Substitutions in a nanobody directed at a Tamlana nuclear transport factor 2 family protein

The starting design is a 125-residue nanobody (VHH) that sits against the N-terminal helix and neighboring strands of a nuclear transport factor 2 family protein from Tamlana. All structures are computed, and every binding outcome is a prediction from the modeled interface, not a measurement.

Target: MNKLIENISDINDLILQGKILEAFDLYYDDNVVIQENNKEGCLGKSENRKQIKRFVEAITEFRSAKPLHVTIGERITMVEWQFDLLHKTRGALNIKKVIVQEWRNNKIIGERQYFGA

Starting design: EVQLVESGGGLVQPGGSLRLSCAASGVTASTSIMGWFRQAPGKGREFVATHRNFPSGSRTNYADSVKGRFTISRDNAGNSVYLQMNSLRAEDTAVYYCLFMVVEESEQPRLYFYWGQGTQVTVSS

A model of the two together, with the target as the first chain:
């Protein structure tokens, strides 16, 4: 519990800084599965890193990131994020996203992201 | 209720120095992050520096644009944060906002996020 509290606080701090890839590298398990909405989950840290990097590189301005609600359970964390981003080809994007993360041995082993269009 | 009070902004010439302060009241915590973000006219709010204070240890982080010029520190009680800004440049001109991220430790822990009202820093000759 105490270490989980520190880890989720540190990830949120890194995301607030726009250091999304650093947060990923520090806290995600090599065999993590990340799933967006109802899409097929992506297995593995390496493949997920490629997808995250592609997304981050399309951001021309990281205008704000605001965690709205954070709940910390025994091995599950839930974070509601609001992002205001400037995208290379799509312009301003306002994204509300709920991120559910399962933790084991101080690493995220599974992540589910829920967001609308 | 928690309140954040920023101070120390002002007008300064390029190469000058300023020291920003932010005092938090109404809360105590063993796990917290305090820091500074800034917003220049027509831009989004940009990370400047954070200081995390965790039971496992403390750490500072800086934006690349301010490394070596700005120093973040906290008092011994941990409820005030400071930003020493040296070698100021025109591009440092912005409203600087204090952030206080604090964990309420309980059976159902929660993170709380507080922002100050901002203090203006203007760097011009």
């Amino acid at each position: 519990m105490n270490k989980l509290i520190e880890n989720i606080s540190d990830i949120n701090d890194l995301i607030l800084q726009g250091k999304i890839l650093e947060a990923f590298d520090l806290y995600y398990d090599d065999n993590v599965v990340i799933q967006e909405n109802n899409k097929e989950g992506c297995l593995g840290k390496s493949e997920n890193r490629k997808q995250i990097k592609r997304f981050v590189e399309a951001i021309t301005e990281f205008r704000s990131a605001k965690p709205l609600h954070v709940t910390i359970g025994e091995r599950i964390t839930m974070v509601e994020w609001q992002f205001d981003l400037l995208h290379k080809t799509r312009g301003a994007l306002n994204i509300k996203k709920v991120i559910v993360q399962e933790w084991r041995n101080n690493k995220i082993i599974g992540e589910r992201q829920y967001f609308g269009a | 209720e928690v309140q954040l009070v920023e101070s120390g902004g002002g007008l300064v010439q390029p190469g000058g120095s300023l020291r920003l302060s932010c005092a938090a009241s109404g809360v105590t915590a063993s796990t917290s992050i305090m820091g500074w973000f800034r917003q220049a006219p027509g831009k989004g709010r940009e990370f400047v520096a954070t200081h995390r204070n965790f039971p496992s240890g403390s750490r500072t982080n800086y934006a690349d644009s301010v490394k070596g010029r700005f120093t973040i520190s906290r008092d011994n009680a941990g409820n005030s944060v400071y930003l020493q800004m040296n070698s100021l440049r025109a591009e440092d001109t912005a409203v600087y906002y204090c952030l206080f991220m604090v964990v309420e430790e309980s059976e159902q822990p929660r993170l709380y996020f507080y922002w100050g009202q901002g203090t203006q820093v203007t760097v011009s000759s």

Numbering is sequential along each chain and follows no antibody scheme. The binder's CDR2 faces the acidic helix residues E6, D10 and D13, with CDR1 alongside. CDR3 reaches from the helix to target P67, V70 and I72 in the strands, while framework residues F37 and F47 meet target L16 and Q17. Each variant is made from the best design so far, called the parent sequence, and compared with it.

(1) T50L replaces a CDR2 threonine that hydrogen-bonds to target D13 and Q17. Judged against the parent sequence, it confers diminished predicted binding and is dropped. Leucine rests against Q17 but makes neither bond, which suggests that this polar patch suits a small side chain with a hydroxyl.

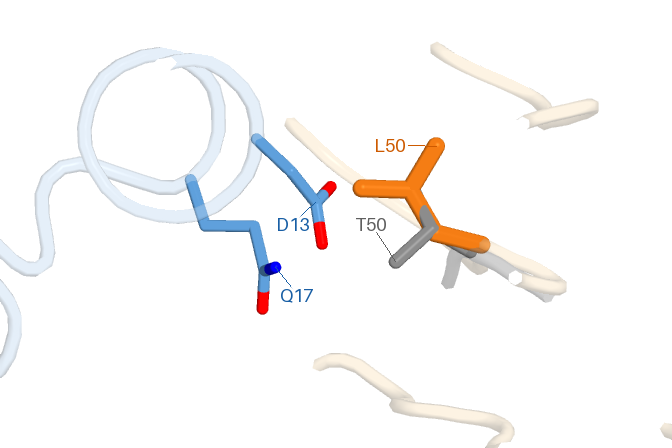
T50L beside target D13 and Q17, with the old side chain in gray, the new one in orange and target residues in blue. Here and below, any dashes link polar atoms that lie close in one sampled model; a bond that most other predictions lack is treated as absent in the text.

(2) F54D and P109E are made together. In CDR2, F54 lies across target E6, S9 and D10, and in CDR3, P109 contacts target I5 and I72. The pair appears severely detrimental to modeled binding and is not retained. No reliable placement of the binder emerges, so its contacts are unknown. One carboxylate near acidic residues and another at a hydrophobic patch could both be costly.

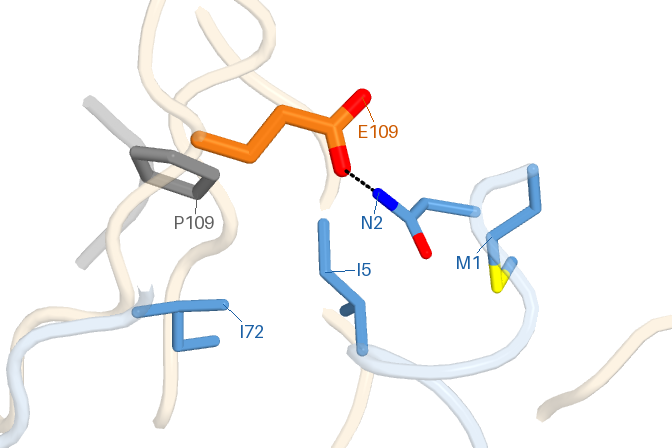
P109E with target M1, N2, I5 and I72.

(3) F113L alters a CDR3 phenylalanine that rests on target P67 and V70. Our model estimates that binding is essentially unchanged, and the parent sequence stands. Leucine keeps P67 and exchanges V70 for target L16, plausibly an even trade of nonpolar contacts.

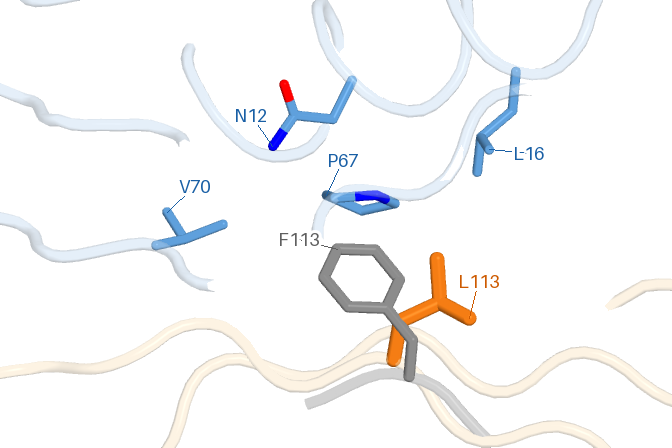
F113L with target N12, L16, P67 and V70.

(4) F54V removes the ring that covers target E6, S9 and D10. Per the model, it probably lowers affinity, so F54 stays. Valine finds no lasting contact, and binder S56 loses its hydrogen bonds to E6. Contacts gained elsewhere do not compensate, and the short side chain seems unable to span the helix surface.

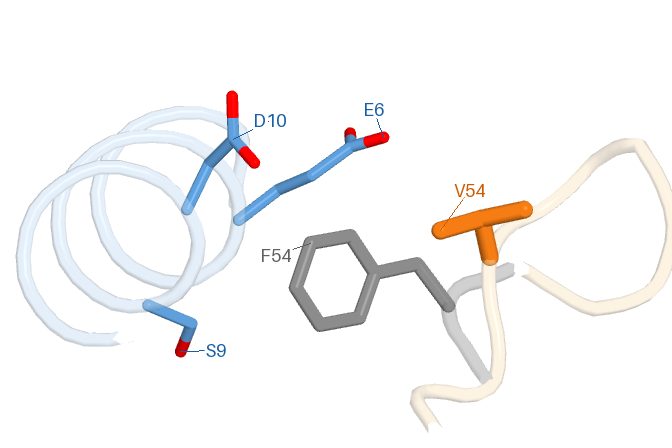
F54V with target E6, S9 and D10.

(5) F54P exchanges the same helix-covering ring for proline. Relative to the parent sequence, it is predicted to weaken binding and is set aside. Proline makes no consistent contact with the target, and binder P55 and S56 each lose an interaction with target E6. Loss of the ring is the likely cause, perhaps compounded by a constrained loop backbone.

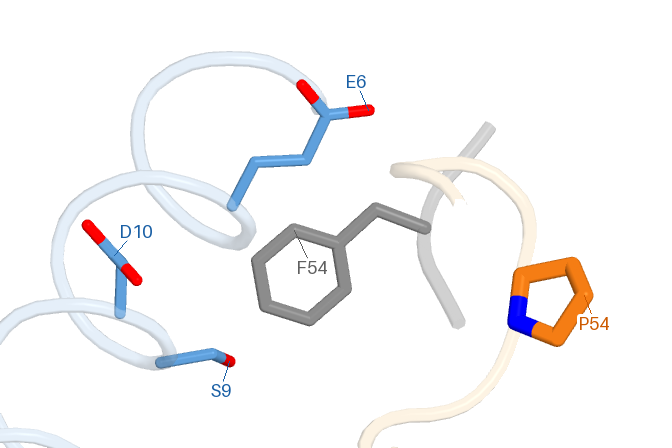
F54P with target E6, S9 and D10.

(6) F113M puts a flexible side chain in place of the ring on target P67 and V70. It appears inconsequential for predicted binding and is not adopted. Like leucine, methionine touches target L16 and P67, suggesting that this site accepts several sizable nonpolar shapes.

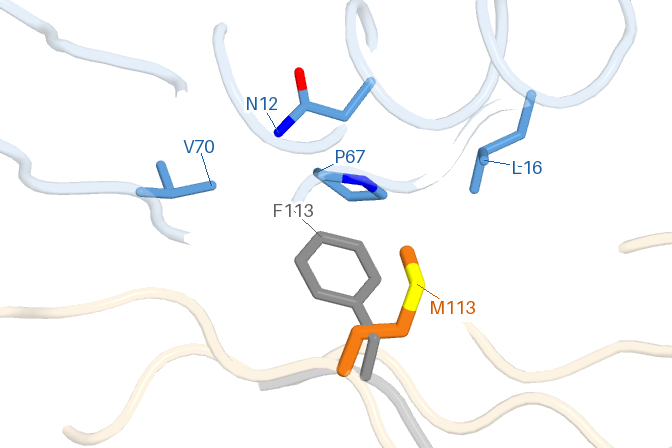
F113M with target N12, L16, P67 and V70.

(7) P109V replaces the CDR3 proline lying against target I5 and I72. Our model estimates that it boosts binding, and the variant becomes the parent sequence. Valine keeps both contacts and adds a main-chain hydrogen bond with I72, while binder S32 gains contacts with target M1 and S9. Unlike proline, valine has a backbone NH and favors extended conformations, which probably helps CDR3 pair with the target strand.

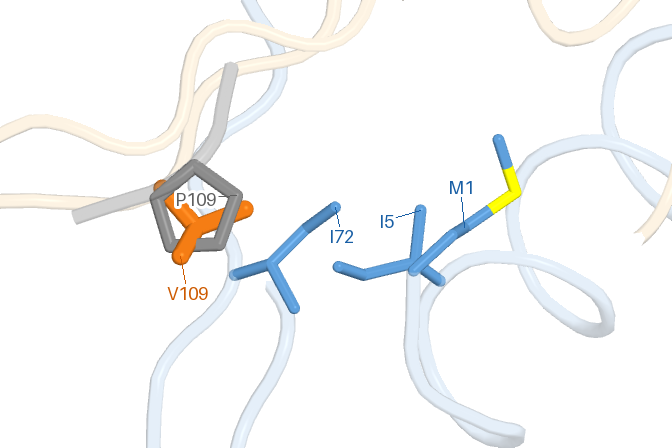
P109V with target M1, I5 and I72.

(8) S30Y and F54L change a CDR1 serine that grazes target M1 and the ring over target E6, S9 and D10. Per the model, the pair probably lowers affinity sharply, and neither substitution is kept. Y30 settles against M1, but L54 only brushes E6, and binder I33 loses contact with target S9. The lost ring fits the earlier results at position 54, although a cost from tyrosine cannot be excluded.

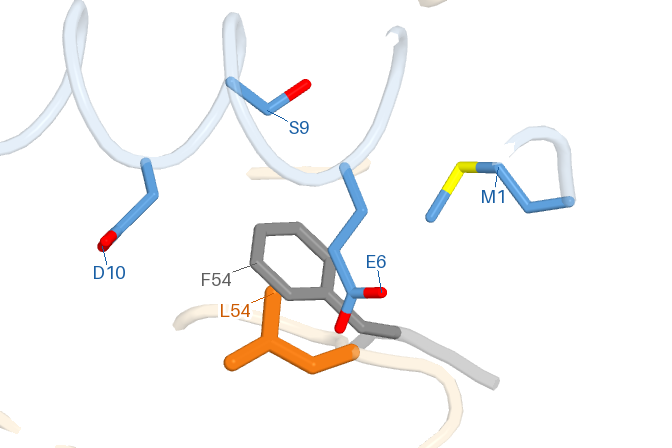
F54L with target M1, E6, S9 and D10.

(9) V109A shortens the valine that contacts target I5 and I72 and bonds to the I72 backbone. Compared with the parent sequence, it confers weaker computed binding, so valine remains. Alanine preserves both interactions with I72 but no longer reaches I5. The advantage of valine therefore seems to involve its side chain as well as its backbone.

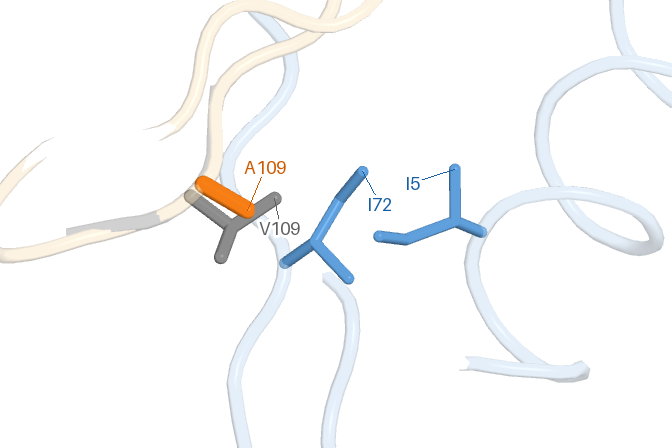
V109A with target I5 and I72.

(10) R52K and F113Y are combined. In the current parent sequence, R52 of CDR2 forms salt bridges with target D10 and D13, and F113 touches target N12, L16, P67 and V70. The pair appears beneficial to predicted binding, and both are carried forward. Lysine maintains the salt bridges, while tyrosine keeps L16 and P67 and hydrogen-bonds to N12. Binder S32 loses its contacts, and T50 its bond to target D13. The new bond to N12 may explain the gain, but neither substitution is tested alone.

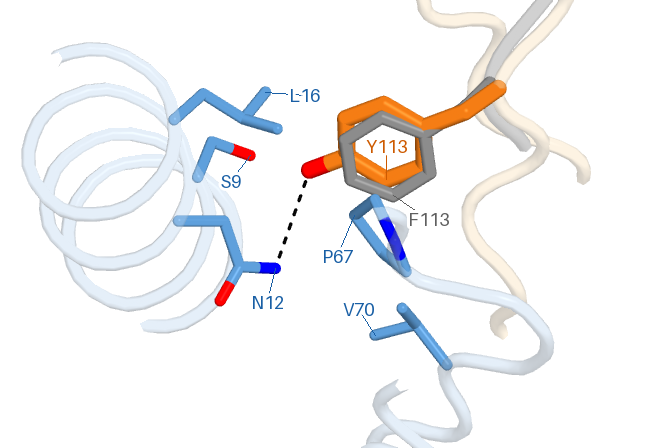
F113Y with target S9, N12, L16, P67 and V70.

(11) S32L replaces a CDR1 serine that now has no stable contact with the target. Our model estimates that it strengthens binding, and it joins the parent sequence. Leucine lies against target M1, binder T50 regains its hydrogen bond to target D13, and binder F54 again contacts target D10. The added nonpolar contact may help seat the neighboring loop along the helix.

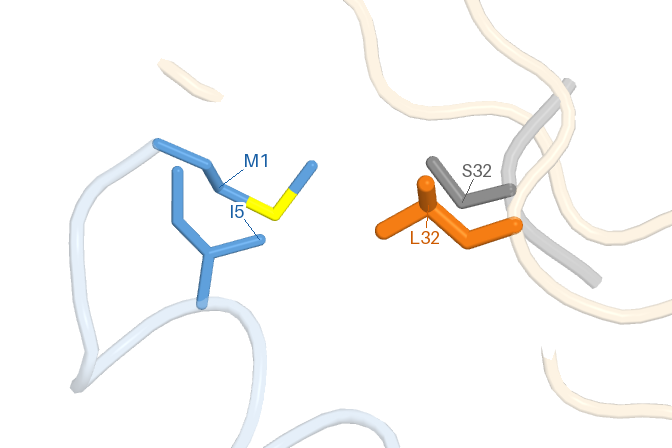
S32L with target M1 and I5.

(12) I33T changes a CDR1 isoleucine that rests on target S9 and D13. Per the model, it probably reduces affinity, and isoleucine is retained. Threonine only skims those residues, and binder T50 loses its hold on D13. Although this surface is polar, the bulk of isoleucine seems to matter more here than an added hydroxyl.

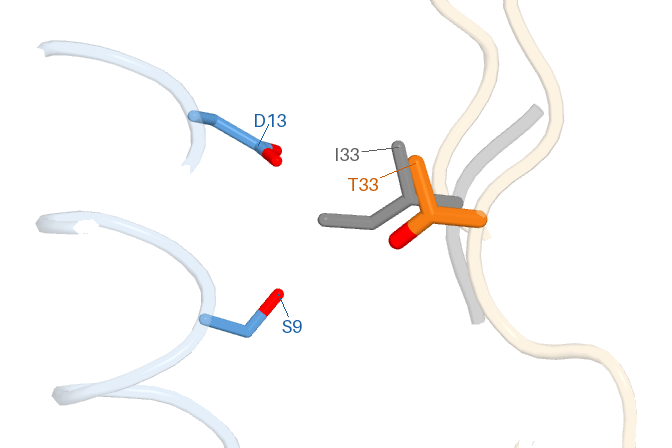
I33T with target S9 and D13.

(13) F54D and P55S alter adjacent CDR2 residues, the first covering target E6, S9 and D10 and the second touching target M1 and E6. Judged against the parent sequence, they confer diminished modeled binding and are dropped. S55 hydrogen-bonds to E6, but D54 brings a negative charge close to that same glutamate and gives up S9 and D10. Repulsion and lost packing probably outweigh the new bonds, though the two substitutions are not separated.

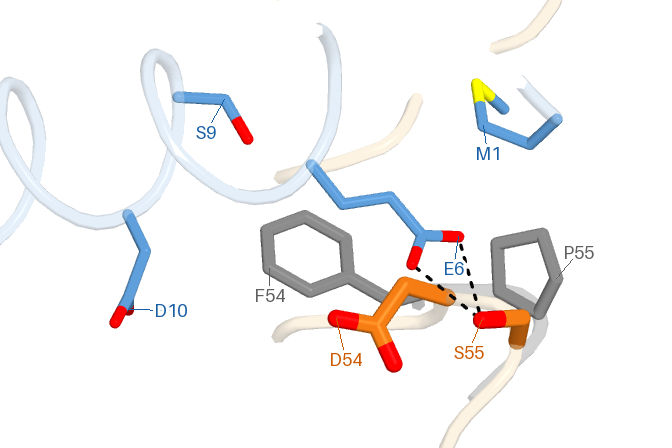
F54D and P55S with target M1, E6, S9 and D10.

(14) I33T is paired with Y112D. Binder I33 contacts target S9 and D13, whereas Y112 in CDR3 has no persistent target contact. The combination appears detrimental to computed binding, and the parent sequence stands. T33 keeps only a marginal contact with D13, and binder T50 again loses its bond to that residue. This resembles I33T alone. D112 does not engage the target, so the contacts leave its role unexplained.

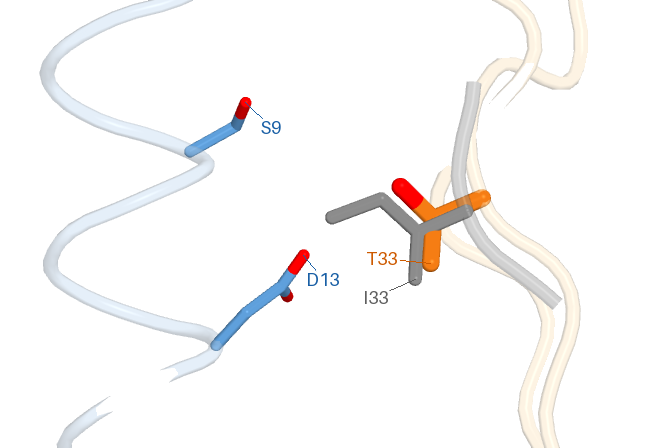
I33T, from the variant that also carries Y112D, with target S9 and D13.

(15) S56D and Q108I change a CDR2 serine that bonds to target E6 through both backbone and side chain, and a CDR3 glutamine that grazes target T71. Our model estimates that the pair diminishes binding, and neither is adopted. D56 gains a salt bridge with target K3 but loses the hydrogen bonds and sits near the like-charged E6. I108 still only grazes T71, so the aspartate is the likelier cause, although it is not tested alone.

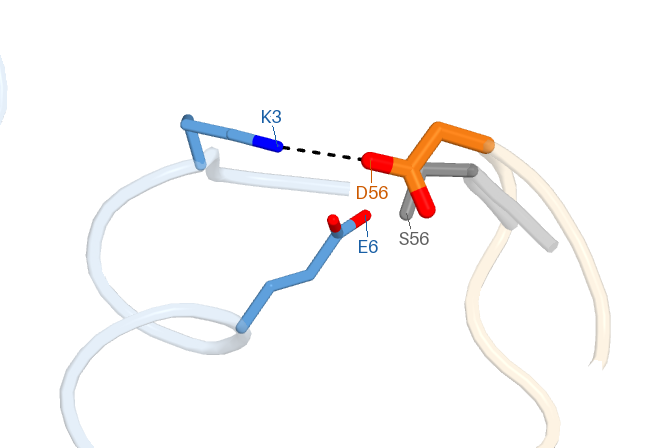
S56D with target K3 and E6.

The best design overall is variant 11, which carries S32L, R52K, P109V and F113Y. It is predicted to bind far better than the starting design, and its interface is modeled with confidence.

Final design: EVQLVESGGGLVQPGGSLRLSCAASGVTASTLIMGWFRQAPGKGREFVATHKNFPSGSRTNYADSVKGRFTISRDNAGNSVYLQMNSLRAEDTAVYYCLFMVVEESEQVRLYYYWGQGTQVTVSS

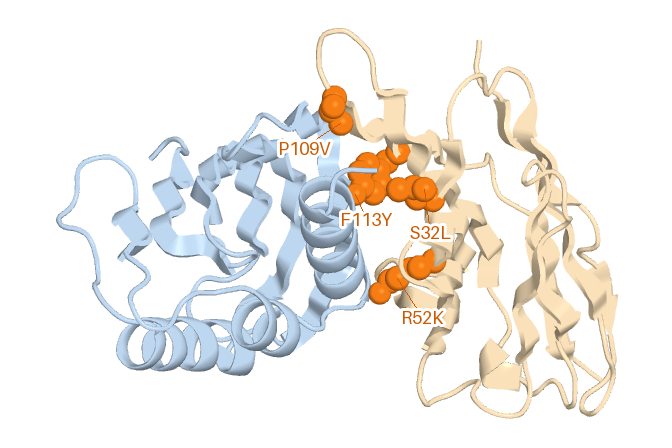
The final complex, with the target in pale blue, the binder in pale orange and side chains that differ from the start as orange spheres.

Along the target's acidic helix, the predictions favor positive charge, hydrogen-bond donors and close packing. Binder K52 pairs with target D10 and D13, binder R59 also pairs with D10, and the hydroxyls of binder T50 and S56 bond to target D13 and E6, respectively. Packing is best supplied by phenylalanine at binder position 54, isoleucine at 33 and leucine at 32, the last reaching target M1.

Along the strands, the predictions favor backbone pairing supported by nonpolar side chains. Binder V109 bonds to target I72 while reaching I5, and binder L111 pairs with target V70. Position 113 tolerates several large hydrophobic residues near target L16 and P67, and tyrosine, favored together with K52, adds a bond to target N12. Framework residues F37, G44, R45 and F47 also contribute contacts but are not varied.

The predictions argue against giving up the ring at binder position 54, shrinking the side chain at 33 or 109, or replacing the threonine at 50 with leucine. Every variant that adds an acidic residue also fares worse. Each of these carries a second substitution, but the modeled contacts suggest keeping negative charge away from target E6 in particular.